# Editing a nanobody against the toxin MazF

The target is the toxin MazF from Lactobacillus.

Target sequence: MNLGDIFITYLEYEDVPNGKSRPVLYIEQDDEFYYVFKITSKYQNKSKRIRAKYVKITDWQKSGLNKESWIDCNKRYQLRIDKTRLKGIGNLTVTDLNNLKKFMW

Starting nanobody, numbered sequentially along the chain: EVQLVESGGGQVETGGSLRLSCQASGSNFIITEMAWFRQRPGKEREFVATITMLDGSTTYGSSVKGRFTISRDNAKSTVYLQMNSLKPEDTAVYYCYAATFSRSSWGQGTQVTVSS

Folding the sequences together gives this model.
């Protein structure tokens, strides 16, 4: 697993009682957790403050996503390694990975 | 693995100024925070200043607040420490620090000597 790999996994949200399966961006891991950002396709109906922390995935088709998508940098998720199944679907292109890195500076 | 290289240390008289630089390099990481620490002769390493990357917020140790400023240059992957109104008690080895989501890294240190 490398920085920029994209997986499908079940992700429970604080404001969604059941959570759902969705794409996540792999960042790194330690002995206990995967650290990921959520990937979302819902941009237009978010507040300006929330969208300020979104990074567009310009090459989403090449990355294995099925629609226009953004990396949601508002929240870092910690997923327990012993309780999380990750299904690989692709990775960010070099262009999109570089855009994320510049944004995080 | 994050690699950190400090520069800009040296000797300066009391009341003088120096600017330290720390350049981050390597692959497969996202830095979330960068900071400066220092180790004065015979003392433990102590906090000097920090900057949070995502929002740019800064925090300073009480002994340097108002005299030192941490800043960054995103294009160069570099953090700076502007040190003004230097005093002999600022003499130390200054270390750059970076945190990622789950790891931390230290630079090799750069010597700052403030003469009377």
């Amino acid at each position: 697993m490398n920085l920029g790999d994209i997986f499908i996994t079940y992700l429970e949200y604080e404001d969604v009682p059941n959570g759902k399966s969705r794409p996540v961006l792999y960042i790194e891991q330690d002995d206990e957790f995967y650290y990921v950002f959520k990937i979302t396709s819902k941009y237009q109906n978010k507040s300006k403050r929330i969208r300020a922390k979104y990074v567009k995935i310009t090459d989403w088709q090449k990355s294995g996503l099925n629609k226009e998508s953004w990396i949601d940098c508002n929240k870092r998720y910690q997923l327990r390694i012993d309780k999380t199944r990750l299904k690989g679907i692709g990775n960010l292109t070099v262009t999109d990975l570089n855009n994320l890195k510049k944004f995080m500076w | 693995e994050v690699q950190l290289v400090e520069s800009g240390g040296g000797q300066v008289e009391t009341g003088g100024s120096l600017r330290l630089s720390c350049q981050a390099s390597g692959s497969n990481f996202i830095i979330t925070e960068m900071a400066w620490f220092r180790q004065r002769p015979g003392k433990e390493r102590e906090f000097v200043a920090t900057i949070t990357m995502l929002d740019g917020s800064t925090t300073y140790g009480s002994s340097v607040k108002g005299r030192f400023t941490i800043s960054r240059d995103n294009a160069k992957s570099t953090v700076y420490l502007q040190m003004n109104s230097l005093k002999p008690e600022d003499t130390a080895v200054y270390y750059c620090y970076a945190a990622t989501f789950s790891r931390s890294s230290w630079g090799q240190g750069t010597q700052v000597t403030v003469s009377s």

The binding effects described here come from predicted structures, and neither the structures nor the effects have been measured.

## CDR3 and the hydrophobic contacts of CDR1 and CDR2

The first variant makes the edit Arg103Gly in the nanobody's CDR3, where arginine only grazes target Glu28. Predicted affinity decreases sharply relative to the parent sequence, the best design so far. Glycine makes no lasting contact, and binder Ser102 loses target Asp30, although binder Ile30 gains a backbone hydrogen bond to target Glu28. Glycine's flexibility may unsettle the loop.

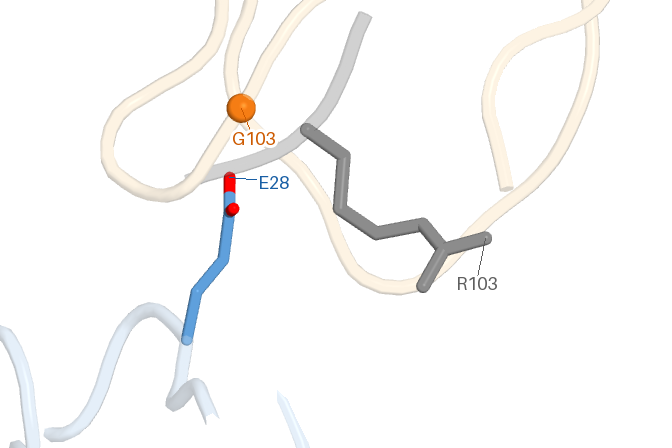
Arg103Gly beside target Glu28, with the old side chain gray, the new residue orange and target residues blue. In every panel, a dashed line is a polar contact in that particular model; the text follows the consensus of the predictions, so the two can differ.

The next variant pairs Ile31Leu in CDR1 with Leu54Phe in CDR2. The isoleucine rests on target Trp105, and the leucine on target Lys53, Phe103 and Met104. Predicted affinity decreases greatly. Leu31 keeps its partner, but Phe54 trades Lys53 and Phe103 for target Phe37, and binder Arg72 loses its hydrogen bond to the Trp105 backbone. The ring may fit poorly, though either edit could be responsible.

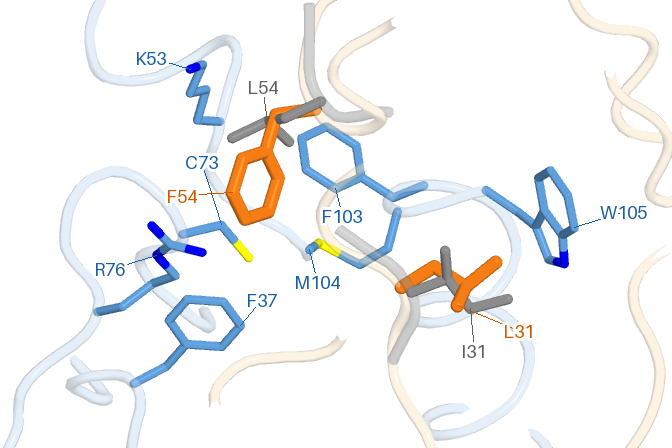
Ile31Leu and Leu54Phe near target Phe37, Lys53, Phe103, Met104 and Trp105.

Phe101His changes a CDR3 residue that lies against target Ile27, Glu28, Tyr35, Phe37 and Arg76 and forms a backbone hydrogen bond to Glu28. The result is a large decrease in predicted affinity. The complex cannot be modelled reliably, but a smaller, more polar ring plausibly suits this largely hydrophobic patch less well.

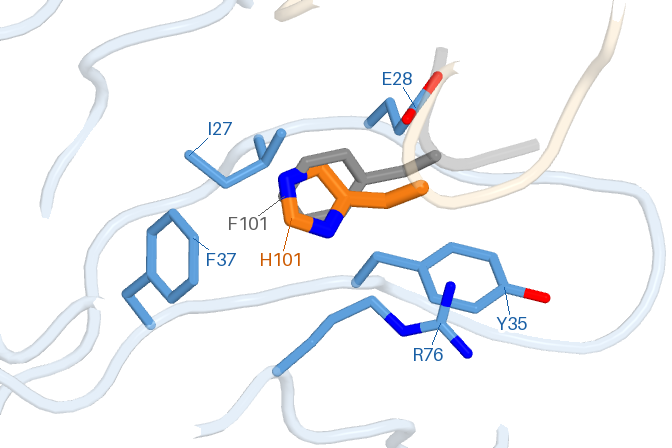
Phe101His with target Ile27, Glu28, Tyr35, Phe37 and Arg76.

Phe101Leu replaces the same ring, together with Met53Arg in CDR2, where methionine touches target Trp105. Predicted affinity again decreases steeply, and the binder's placement is uncertain. Losing the aromatic ring or putting a charge beside the tryptophan could each be costly.

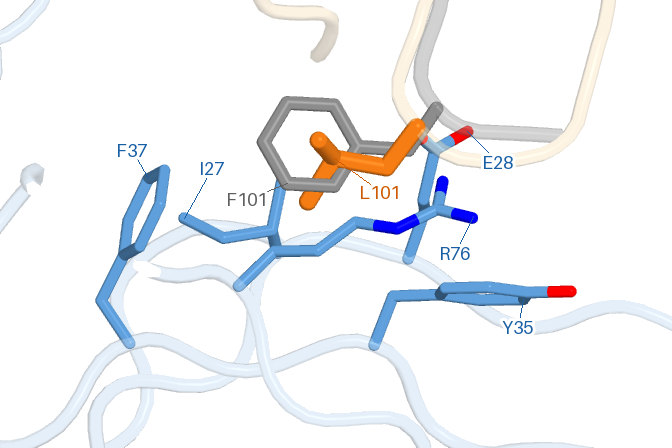
Phe101Leu with target Ile27, Glu28, Tyr35, Phe37 and Arg76.

Met53Leu alone puts another side chain at that contact with target Trp105. Predicted affinity increases, and this variant becomes the parent sequence. Leucine keeps the contact, while binder Arg72 loses its hydrogen bond to the Trp105 backbone. The contacts do not explain the gain, though a less flexible hydrophobic side chain may cost less to hold in place.

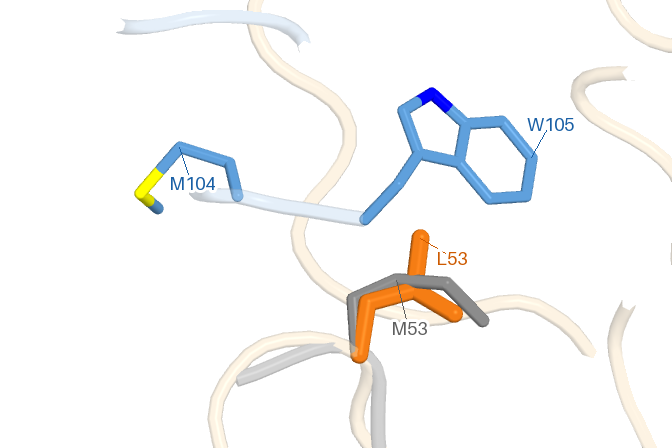
Met53Leu beside target Met104 and Trp105.

## CDR1 against target Leu3 and the C-terminal helix

Asn28Leu and Ile30Val come together. The asparagine brushes target Leu3 and Lys101, while the isoleucine nestles among target Leu3, Ile27, Leu100, Lys101 and Met104. Predicted affinity decreases by a wide margin. No dependable binding arrangement emerges, so contacts cannot show why.

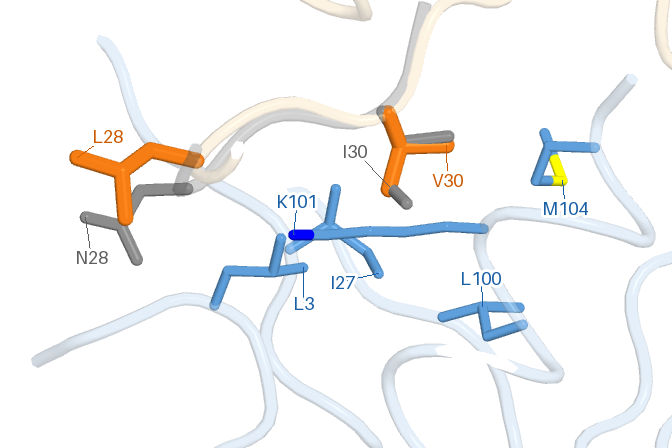
Asn28Leu and Ile30Val with target Leu3, Ile27, Leu100, Lys101 and Met104.

Ile30Val by itself removes one methyl group from that cluster. Predicted affinity decreases, though less than with the pair. Valine still reaches target Leu3, Ile27 and Met104 but loses Leu100 and Lys101, so it probably underfills the site. The comparison suggests that Asn28Leu adds a cost of its own.

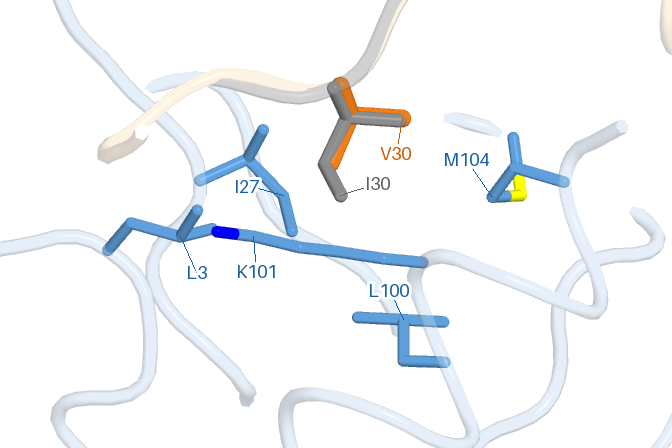
Ile30Val with target Leu3, Ile27, Leu100, Lys101 and Met104.

## CDR3 at target Glu28 and the outlying part of CDR2

Ala99Lys and Ser102Ala both lie in CDR3. The alanine has no stable target contact, while the serine hydrogen-bonds to target Glu28 through backbone and side chain and touches target Asp30 and Tyr35. Predicted affinity increases, and both edits enter the parent sequence.

Ala102 keeps the backbone bond and sits against Glu28 and Tyr35, so the hydroxyl appears dispensable. Binder Phe101 stops packing against Glu28. Lys99 makes no steady contact, although its charge might complement this acidic region from a distance. Neither edit can be credited alone.

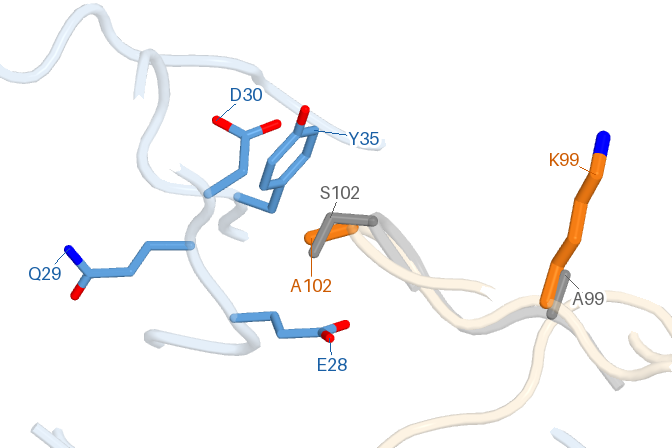
Ala99Lys and Ser102Ala near target Glu28, Gln29, Asp30 and Tyr35.

Thr52Ile and Ser57Thr alter CDR2 residues that have no lasting contact with MazF. Predicted affinity is essentially unchanged, and the parent sequence stays. Neither replacement engages the target.

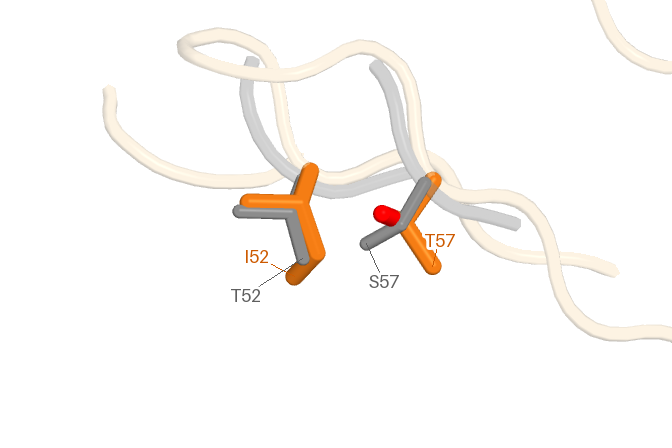
Thr52Ile and Ser57Thr, with no target residue close enough to draw.

Thr52Ile is then tried alone at its noncontacting position. Predicted affinity holds about level, and the edit is not kept. The added hydrophobic surface apparently finds no partner on the target.

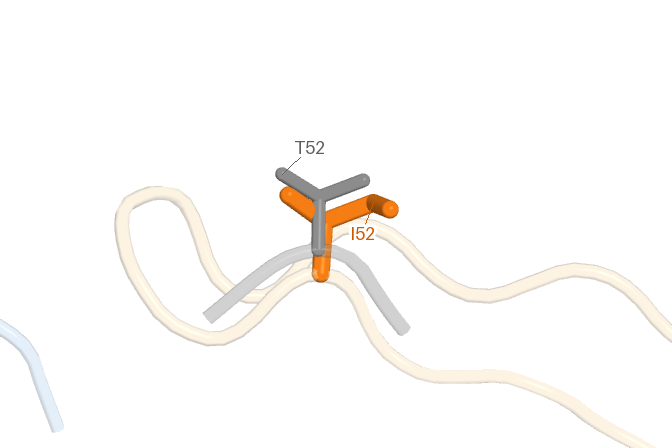
Thr52Ile, with no target residue close enough to draw.

## Across the three loops

Phe29Ile changes a CDR1 residue that skims target Leu3 and Lys101. It comes with Ala102Phe, at the alanine lying against target Glu28 and Tyr35. A large decrease in predicted affinity follows.

Ile29 keeps the faint contacts. Phe102 touches target Glu28 and Gln29 but loses Tyr35 and the backbone bond. The parent's hydrogen bonds from binder Asn28 and Arg103 to the backbones of target Leu3 and Gln29, respectively, also vanish. The bulky ring may displace CDR3, though Phe29Ile could also disturb CDR1.

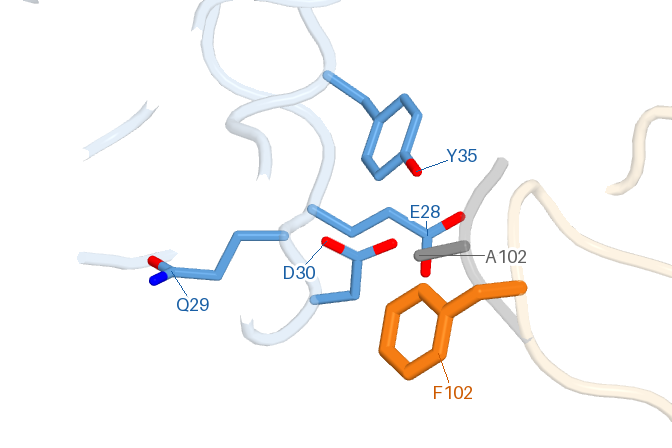
Ala102Phe with target Glu28, Gln29, Asp30 and Tyr35.

Leu54Glu replaces the leucine against target Lys53, Phe103 and Met104, while Thr100Met replaces a CDR3 threonine hydrogen-bonded to target Glu28. Predicted affinity decreases. Glu54 forms salt bridges with target Lys53 and Arg76 but gives up the hydrophobic contacts, and Met100 only brushes Glu28. Neighboring CDR3 contacts shift, with binder Arg103 losing its bond to target Gln29. Salt bridges must pay for shedding water and may not offset these losses.

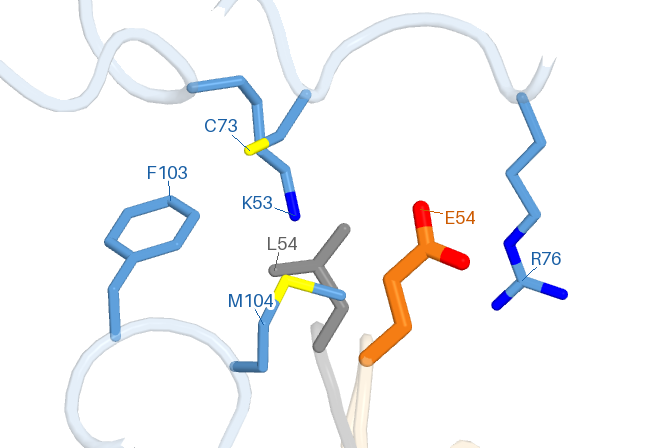
Leu54Glu with target Lys53, Arg76, Phe103 and Met104.

Ser57Thr alone revisits a CDR2 serine without a steady target partner. Predicted affinity barely moves, so the parent sequence is retained. Threonine likewise stays clear of MazF.

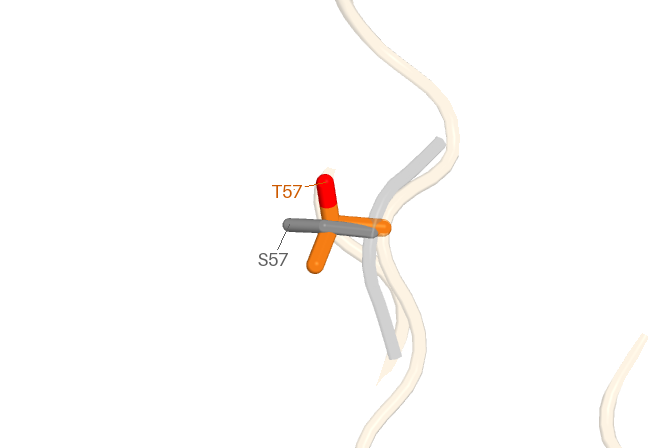
Ser57Thr, with no target residue close enough to draw.

Leu54Arg again replaces the leucine by target Lys53, Phe103 and Met104, and Phe101Trp enlarges the ring against target Ile27, Tyr35, Phe37 and Arg76. Predicted affinity decreases markedly. Arg54 keeps Phe103 and Met104 but brings positive charge close to Lys53. Trp101 retains the ring's contacts and adds target Val36, while binder Arg103 loses its bond to target Gln29. Repulsion, crowding or both may outweigh the added contact.

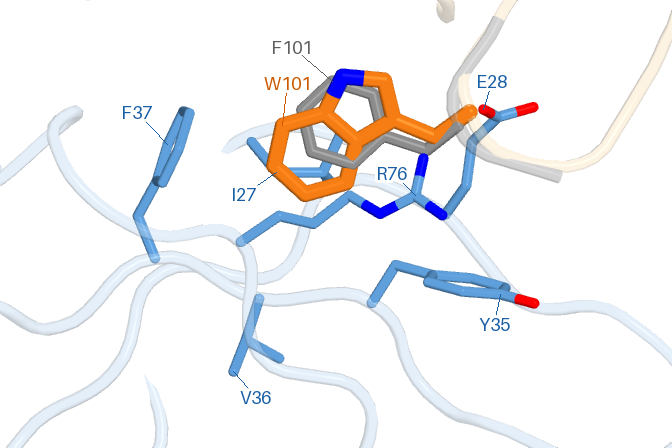
Phe101Trp with target Ile27, Glu28, Tyr35, Val36, Phe37 and Arg76.

Ser27Tyr and Ile31Glu edit CDR1. The serine has no regular partner, and the isoleucine now only lightly touches target Met104 and Trp105. Predicted affinity decreases greatly, and the modelled complex is too uncertain to interpret. A charge beside hydrophobic residues may be unfavorable, but the tyrosine could also contribute.

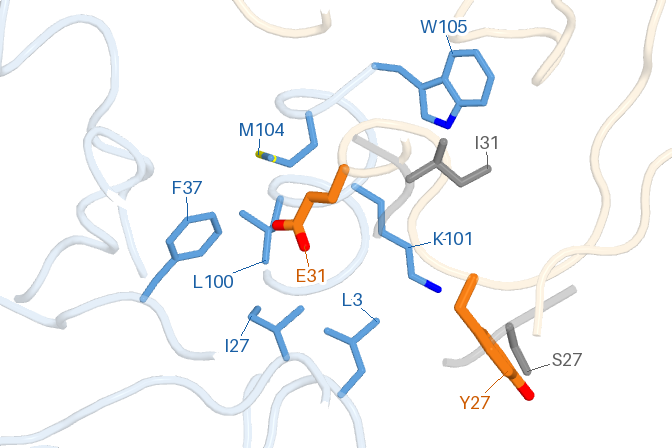
Ser27Tyr and Ile31Glu laid onto the earlier design's pose, near target Leu3, Lys101, Met104 and Trp105.

Arg103Tyr replaces an arginine that, in the current parent sequence, forms a salt bridge with target Glu28 and a hydrogen bond to the target's Gln29 backbone. Predicted affinity stays about the same, and the edit is not adopted. Tyrosine loses the salt bridge but keeps the Gln29 bond and rests on target Asp30. Given the earlier glycine result, a substantial side chain may matter more here than positive charge.

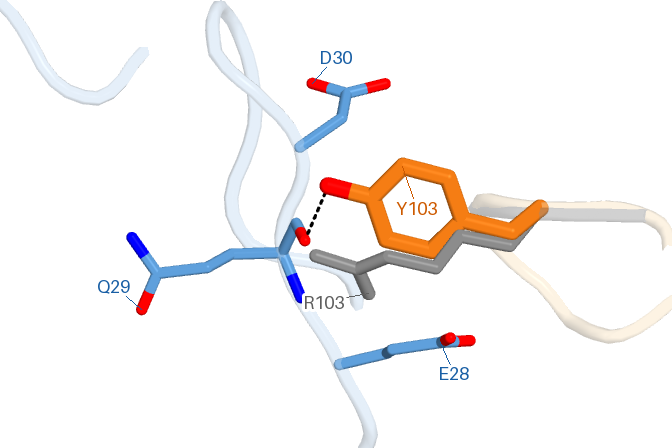
Arg103Tyr with target Glu28, Gln29 and Asp30.

## The interface as a whole

The best design carries Met53Leu, Ala99Lys and Ser102Ala. Its interface is confidently modelled, and its predicted affinity is far higher than that of the starting nanobody.

Final sequence: EVQLVESGGGQVETGGSLRLSCQASGSNFIITEMAWFRQRPGKEREFVATITLLDGSTTYGSSVKGRFTISRDNAKSTVYLQMNSLKPEDTAVYYCYAKTFARSSWGQGTQVTVSS

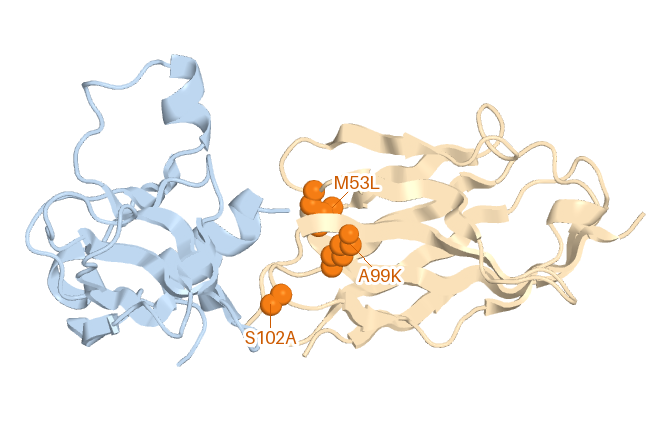
The final complex, with MazF pale blue, the nanobody pale orange and side chains that differ from the start as orange spheres.

The predictions favor closely fitted hydrophobic side chains on the binder: Phe101 against target Ile27, Tyr35 and Phe37, Ile30 between target Leu3 and the C-terminal helix, and Leu53 on target Trp105. Framework residues Ala24, Asn74 and Ser77 also surround that tryptophan. Leu54 appears to suit target Phe103 and Met104, although its replacements all come with other edits.

Around target Glu28 and Gln29, the favored CDR3 keeps its backbone hydrogen bonds, with polar Thr100, small Ala102 accompanied by Lys99, and arginine or tyrosine at 103. The edits at binder positions 52 and 57 make little difference.

The predictions disfavor valine at binder position 30, histidine at 101 and glycine at 103. With less certainty, because the edits are paired, they also argue against bulk at 102, loss of Asn28, and charges at the hydrophobic positions 31, 53 and 54.